The target is the replication initiation protein RepC from Erythrobacter donghaensis: MTRKEAHLLFTSGREFIPATDDHQDWIIAACDIGKKLNINPRLMAKGFETLGIEQMLWGLHIVQWRVTEGMIDKNAGAYFNGMLRKAQTNELDLDRTIWGIRTEMGLRN

The starting nanobody, numbered sequentially along its chain: DVQLVESGGGLVQPGGSLRLSCAYSGSISSIYSFDWYRQAPGKERELVAGIRRIKDTGADSTNYADSVKGRFTISRDSAKNTVYLQMNSLKPEDTAVYYCNAESIKNYKPHYYWGQGTQVTVSS

Here is the predicted structure of the unmutated complex.
């Protein structure tokens, strides 16, 4: 997933797409999503440790997008924690999830 | 290391106002964001307001929880190394321990620093 691809895909979250490919900017962007979603800092730190910088950013963009689309009830933190549990058991496949989102957006043409 | 000390909490009637202060010191050059959190008894700690400097302009960017928008204002005085939370039109549901948090990035890792908290009680 590139910043250009994310810009086309995550239309409700464009403000959280980092301005550069510098990973310091990617960390800041991820933290900004976490604040908007009210994900506690302890869970955020666990996320960076589990996923690394790239999957953390795109994972949080997926959560932000699903919240905006009304697919998550009240607790973005619980959804994100579930994503981390899948990552810890090698069951997380963000590329497949992103492909599914692209398909959903195409069906809305 | 970064030290944060909150002050300004207390007991206030509904509709009243308080101003919280967070004095920060130590290795502050890598801090990019300050936030106020609160935790009511039996509830999870929640973000109330945040402030960070926009990299190239030096202007501050702020954000607020929906429950406090229009009533609370976060601000920063860099000359005094202090972040403020002005709380107006206080309600009983604002009762909580309020915590100052600072975020920094060192060696591509986020670090979080917390104060000890200050109690705010809004009671009729």
């Amino acid at each position: 997933m590139t910043r250009k691809e994310a810009h086309l895909l995550f239309t409700s979250g464009r403000e959280f797409i980092p301005a550069t490919d510098d990973h310091q900017d990617w960390i800041i962007a991820a933290c900004d999503i976490g604040k908007k979603l009210n994900i506690n800092p302890r869970l955020m730190a666990k996320g960076f440790e589990t996923l690394g910088i790239e999957q953390m950013l795109w994972g949080l963009h997926i959560v932000q997008w699903r919240v905006t689309e009304g697919m998550i009830d009240k607790n973005a933190g619980a959804y994100f924690n579930g994503m981390l549990r899948k990552a810890q058991t090698n069951e997380l496949d963000l590329d497949r999830t992103i492909w599914g989102i692209r398909t959903e957006m195409g069906l809305r043409n | 290391d970064v030290q944060l000390v909150e002050s300004g909490g207390g007991l206030v009637q509904p509709g009243g106002s308080l101003r919280l202060s967070c004095a920060y010191s130590g290795s502050i050059s890598s801090i990019y964001s300050f936030d106020w959190y609160r935790q009511a008894p039996g509830k999870e700690r929640e973000l109330v307001a945040g402030i960070r400097r926009i990299k190239d302009t030096g202007a501050d960017s702020t954000n607020y929880a929906d429950s406090v928008k229009g009533r609370f204002t976060i601000s920063r005085d860099s000359a005094k190394n202090t972040v403020y939370l002005q709380m107006n039109s206080l309600k009983p549901e604002d009762t909580a321990v309020y915590y100052c948090n600072a975020e920094s990035i060192k060696n591509y890792k986020p670090h979080y620093y917390w104060g000890q908290g200050t109690q705010v009680t809004v009671s009729s």

Every structure and binding change here is a computational prediction, not an observation.

## Step 1: D35G, E103I, Y112P

True or false: D35G in CDR1, with E103I and Y112P in CDR3, weakens binding.

Prediction: true. The binder's D35 and E103 both form salt bridges with target K35, while Y112 rests against target P41 and A45. With all three replaced, no reliable binding pose emerges, and the blame cannot be divided. The starting design remains the current lead.

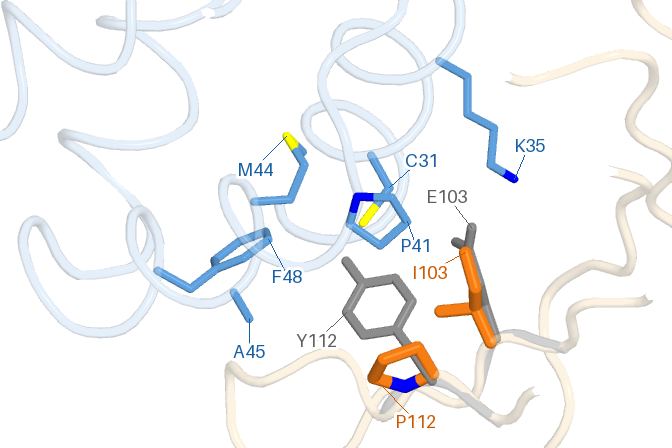
Y112P and E103I laid onto the earlier pose near target C31, K35 and P41, with old side chains gray, new ones orange and target residues blue. Throughout, dashed lines are the polar contacts of just the one model drawn; a bond that most other predictions lack is treated as absent in the text.

## Step 2: D56R

How does D56R, in CDR2, affect the thermodynamic favourability of binding?

Prediction: it is essentially unaffected. D56 has no lasting contact with the target, and arginine only grazes target A19. Reversing a charge this peripheral seems to matter little, and the edit is set aside.

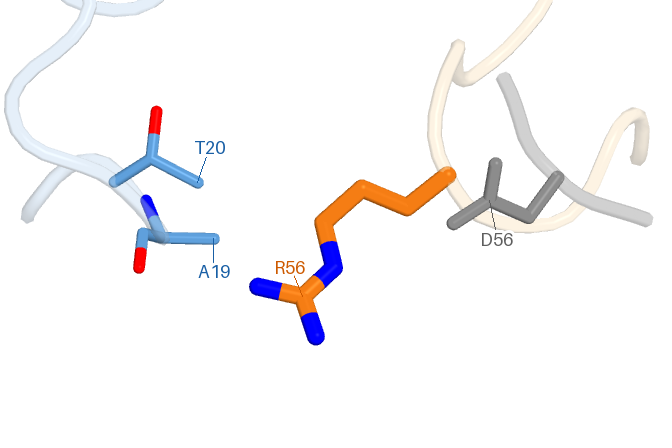
D56R with target A19 and T20.

## Step 3: E103L

Plainly put, does E103L in CDR3 help or harm binding?

Prediction: it helps. Leucine gives up the salt bridge to target K35 and settles against target C31. The binder's Y32 also gains a hydrogen bond to target D32, and Y112 reaches target M44. With the binder's D35 still available to pair with the lysine, nonpolar packing is probably worth more here than a second acid. E103L joins the current lead.

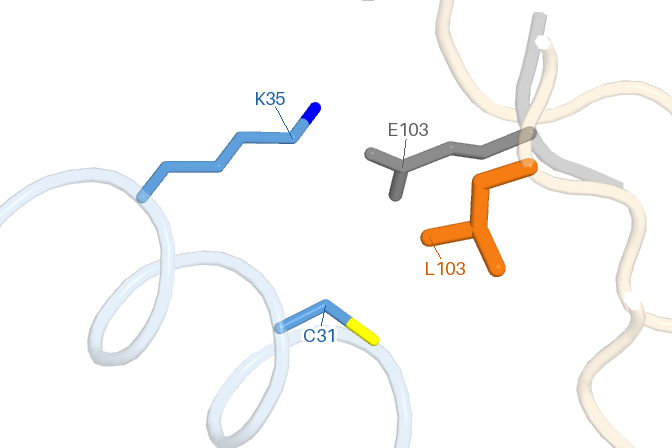
E103L with target C31 and K35.

## Step 4: Y32N, S33E, P110M

Is a variant with Y32N and S33E in CDR1 and P110M in CDR3 worse at binding than the current lead?

Prediction: yes, worse. N32 still touches target I28 but loses the hydrogen bond to target D32. E33 turns a hydrogen bond with target K35 into a salt bridge, yet lies near the like-charged target D32. M110 adds target A45 to proline's contacts with I27 and F48.

Elsewhere, the binder's R52 comes close to target K35, K55 loses its salt bridge to target D25, and Y112 leaves target M44. Repulsion may contribute, but no edit is isolated, and none is kept.

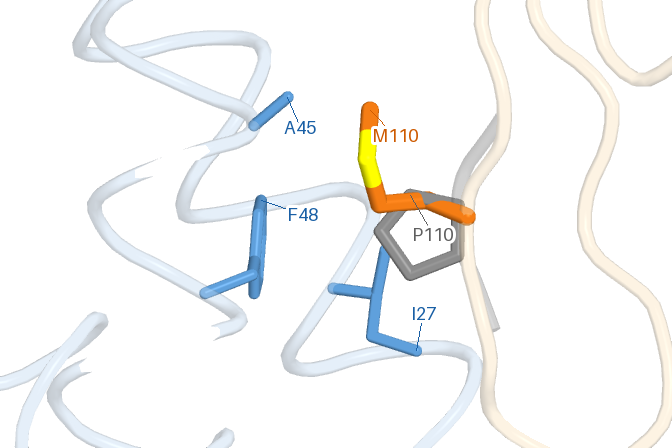
P110M with target I27, A45 and F48.

## Step 5: D35T

Is the D35T variant a stronger binder?

Prediction: no, it is much weaker. Threonine has no charge to sustain CDR1's salt bridge to target K35, and the model finds no convincing pose. That pairing may be especially important now that E103 is gone. D35 stays.

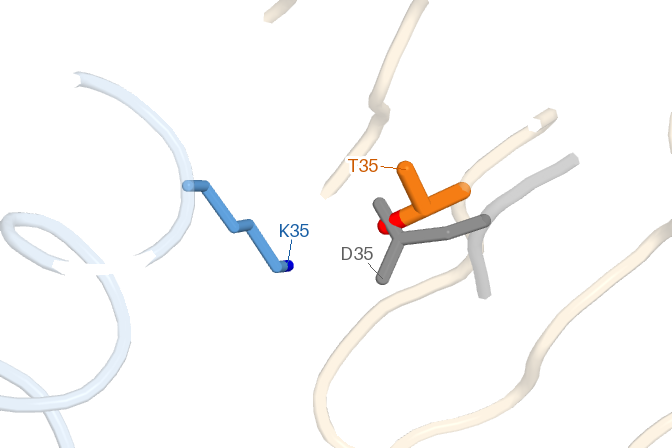
D35T with target K35.

## Step 6: Y112I

With Y112I in CDR3, would the complex be more or less stable?

Prediction: far less stable. Tyrosine covers target P41, M44 and A45, whereas isoleucine yields no dependable pose. A shorter, branched side chain probably cannot replace a broad ring on this nonpolar patch. Y112 stays.

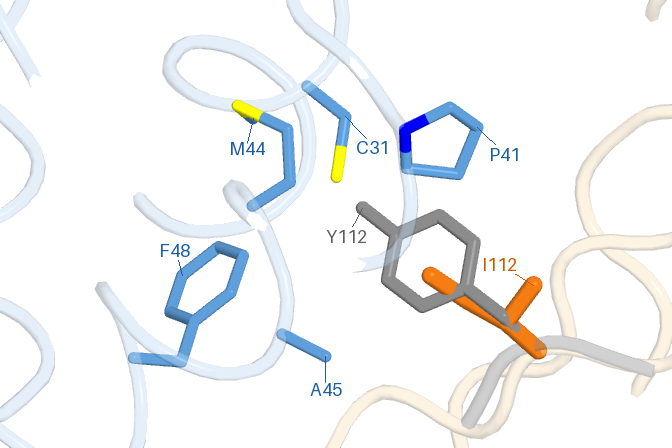
Y112I with target C31, P41, M44, A45 and F48.

## Step 7: R52K

True or false: R52K, in CDR2, weakens binding.

Prediction: false, it strengthens it. Arginine both presses against target D32 and forms a salt bridge with it, while lysine keeps just the bridge. Either positive charge suits the aspartate, and the contacts do not explain lysine's advantage. R52K enters the current lead.

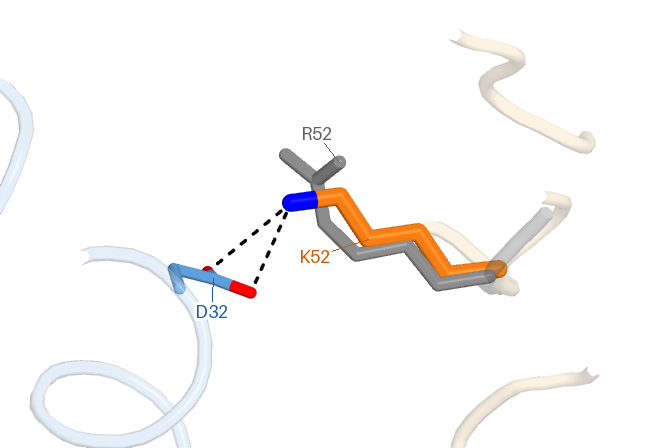
R52K with target D32.

## Step 8: Y112F

What does Y112F do to the thermodynamic favourability of binding?

Prediction: it barely changes. Phenylalanine meets the same target residues, P41, M44 and A45, suggesting that the ring does the work and the hydroxyl is dispensable. The current lead keeps tyrosine.

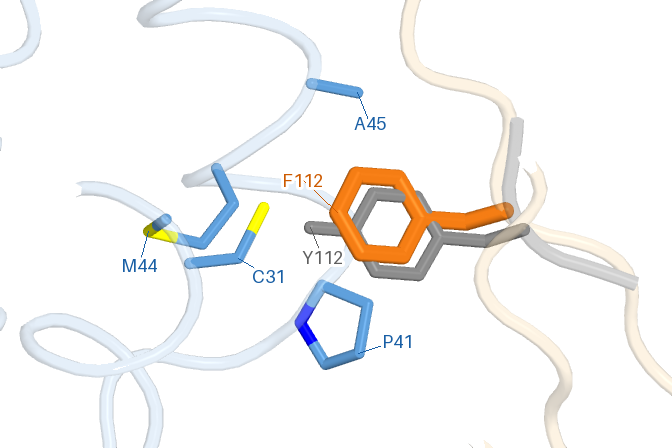
Y112F with target C31, P41, M44 and A45.

## Step 9: Y112I

Does Y112I help or harm binding now that the binder carries K52?

Prediction: it harms it greatly. This time there is a pose to inspect: isoleucine reaches target P41 but loses M44 and A45. That supports the idea that hydrophobicity needs the right reach and shape here. The edit is dropped.

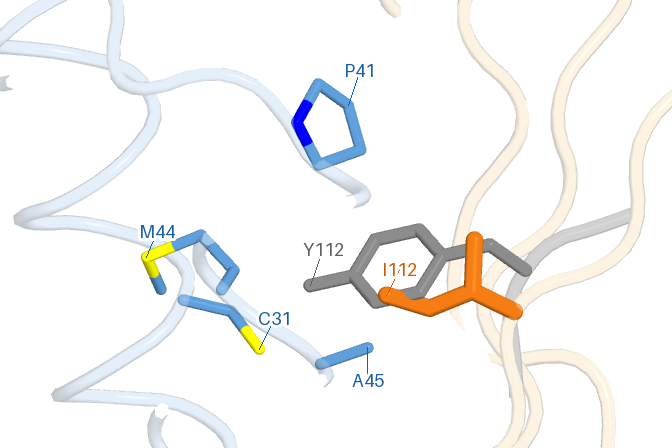
Y112I with target C31, P41, M44 and A45.

## Step 10: S33D, Y108N, Y112F

Does combining S33D in CDR1 with Y108N and Y112F in CDR3 give poorer binding than the current lead?

Prediction: yes, poorer. D33 turns a faint contact with target K35 into a salt bridge, and F112 preserves the ring's contacts. However, Y108 lies against target H23 and Q24, whereas the smaller asparagine only skims these and target D22, I27 and I53. Y112F alone is neutral, so suspicion falls on the other two edits, which this step cannot separate. None is kept.

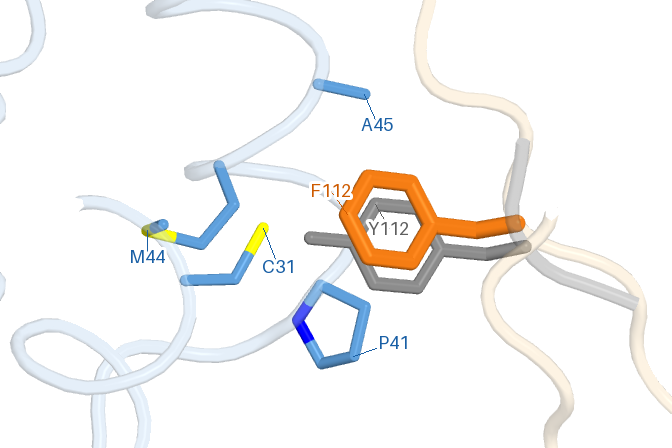
Y112F with target C31, P41, M44 and A45.

## Step 11: S33M, D56R, Y112F

Is the variant with S33M, D56R and Y112F a stronger binder?

Prediction: yes, stronger. Where serine hardly reaches target K35, methionine lies against target I28 and C31. F112 adds C31 to its contacts, and position 56 still has no stable partner. The binder's Y32 moves its hydrogen bond from target D32 to Q24 and packs there too, while K55 gains a salt bridge to target D22.

D56R and Y112F are each neutral alone, so methionine's nonpolar packing is a plausible cause, though it is not tested separately. All three edits pass into the current lead.

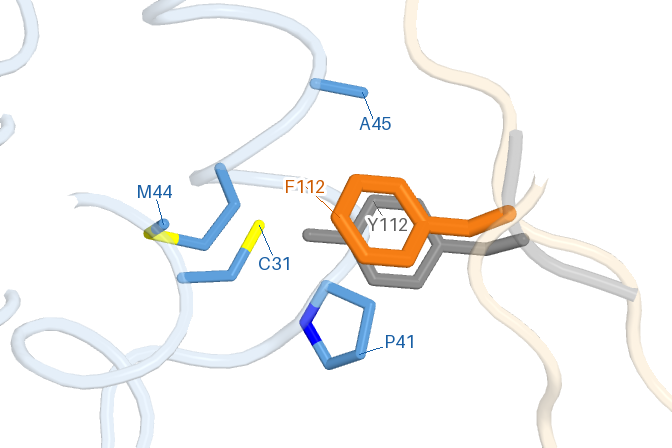
Y112F with target C31, P41, M44 and A45.

## Step 12: K55Y

Would K55Y, in CDR2, make the complex more or less stable?

Prediction: much less stable. Tyrosine trades the salt bridge with target D22 for packing on target Q24, D25 and I28. The binder's M33 also reaches target K35, and R56 pairs with target D25. These additions fail to compensate, suggesting that this acidic stretch favors a positive charge at position 55. K55 stays.

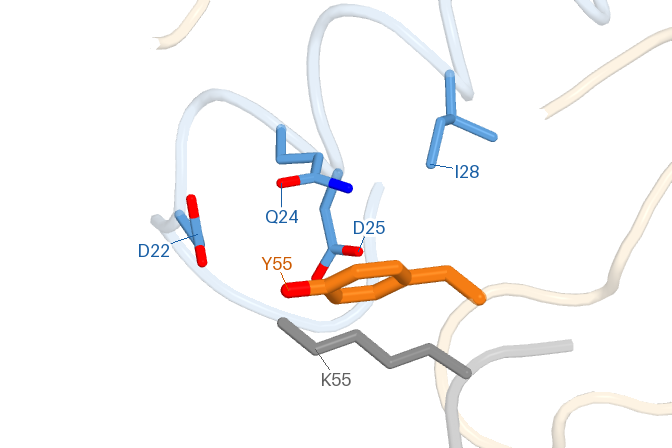
K55Y with target D22, Q24, D25 and I28.

## Step 13: D35N

True or false: D35N makes the nanobody a weaker binder.

Prediction: true, and by a wide margin. The binder's D35 both packs and pairs with target K35. Asparagine is nearly the same shape but neutral, and gives no trustworthy pose. Together with D35T, this points to the charge as the key feature. Aspartate is retained.

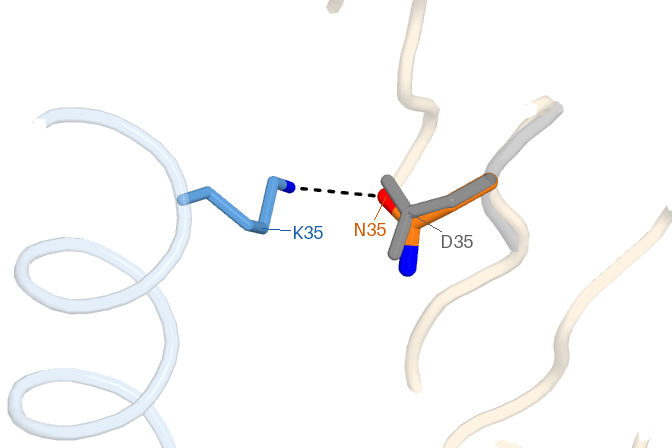
D35N with target K35.

## Step 14: F112I

How is the thermodynamic favourability of binding affected by F112I?

Prediction: it falls sharply. Phenylalanine spans target C31, P41, M44 and A45, and with isoleucine the model cannot place the binder with confidence. The apparent need for a ring persists despite the edits around it, so F112 stays.

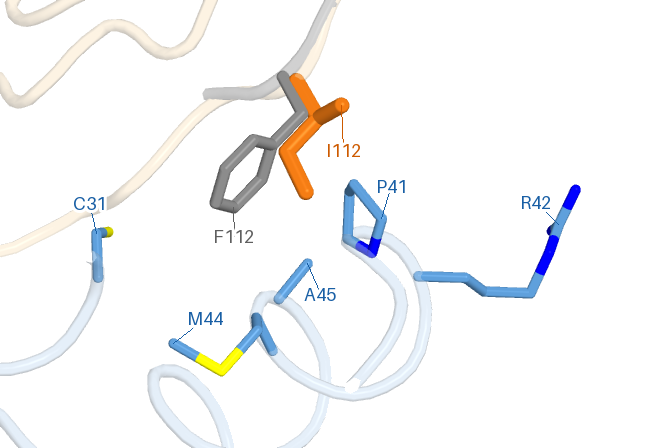
F112I laid onto the earlier pose, with target C31, P41, R42, M44 and A45.

## Step 15: Y32K

In plain terms, does Y32K in CDR1 help or harm binding?

Prediction: it helps. Lysine loses tyrosine's hydrogen bond to target Q24 but still lies along target Q24 and I28. Its charge may complement the acidic residues in this part of the target, but it forms no salt bridge, so the contacts leave the gain unexplained. Y32K is carried forward.

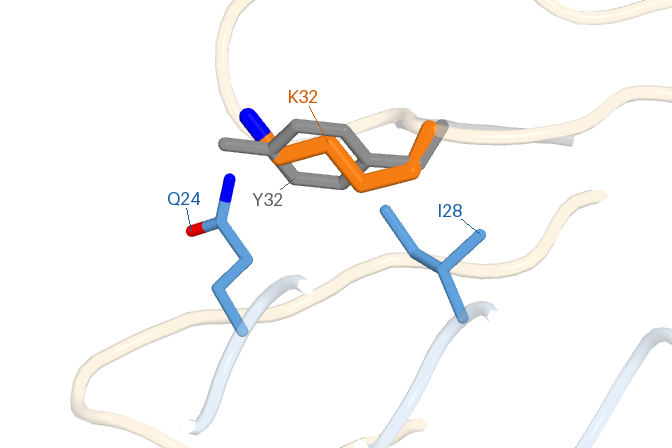
Y32K with target Q24 and I28.

## Step 16: R56M, P110F, F112L

Is a variant with R56M, P110F and F112L worse at binding than the current lead?

Prediction: yes, far worse. Beforehand, R56 merely brushes target A19, P110 sits against target I27 and F48, and F112 covers the patch around target P41. Afterward, no credible pose remains. Losing the ring at 112 would fit the isoleucine results, but swapping a compact, rigid proline for phenylalanine could also disturb CDR3. The causes cannot be separated, and all three edits are dropped.

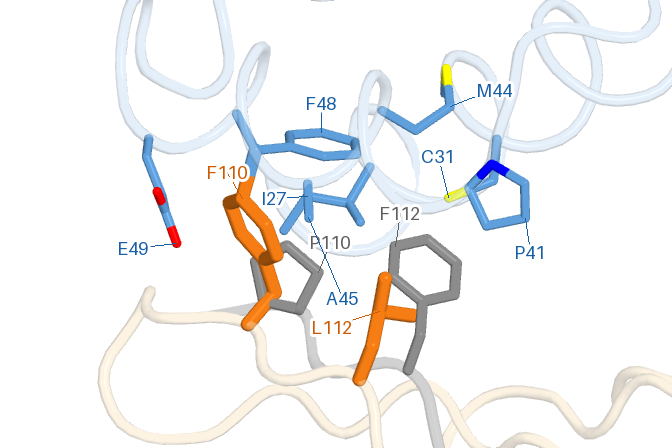
P110F and F112L with target I27, C31, P41, M44, A45, F48 and E49.

## What the predictions favor

The best design carries Y32K, S33M, R52K, D56R, E103L and Y112F. It has a confidently modelled interface and is predicted to bind far better than the start.

Its sequence is: DVQLVESGGGLVQPGGSLRLSCAYSGSISSIKMFDWYRQAPGKERELVAGIKRIKRTGADSTNYADSVKGRFTISRDSAKNTVYLQMNSLKPEDTAVYYCNALSIKNYKPHFYWGQGTQVTVSS

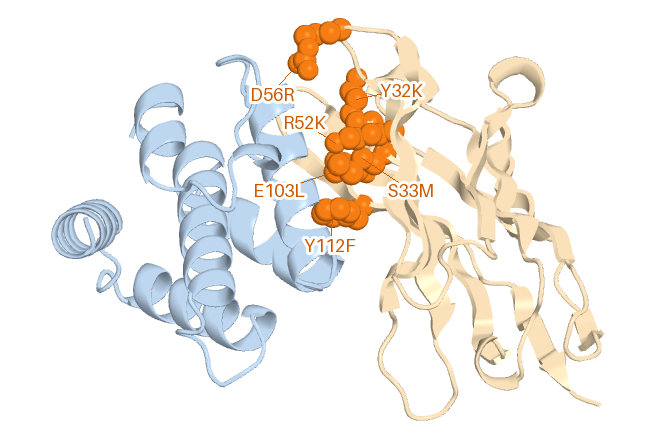
The whole final complex, with the target pale blue, the binder pale orange and side chains that differ from the start as orange spheres.

The predictions favor a nonpolar core on the target's helices. An aromatic ring at binder position 112, tyrosine or phenylalanine, covers target P41, M44 and A45. Leucine at 103 meets target C31, and methionine at 33 appears to suit target I28 and C31. The binder's I105, Y108 and P110 extend the packing across target H23, Q24, I27, I28 and F48, while framework Y37 and W114 flank target P41. These five are never changed alone, so their individual worth is unknown.

Around that core, the predictions favor matched charges. The binder's D35 pairs with target K35, supported by framework L47 and N63. K52 pairs with target D32, and K55 with target D22 and D25. Lysine is also preferred to tyrosine at binder position 32, while position 56 tolerates either charge.

The predictions argue most strongly against neutralizing the binder's D35, replacing K55 with tyrosine, or putting isoleucine at 112. Extra acids aimed at target K35 show no benefit: leucine outperforms glutamate at 103, and both variants with an acid at 33 fare worse, though each carries other edits too.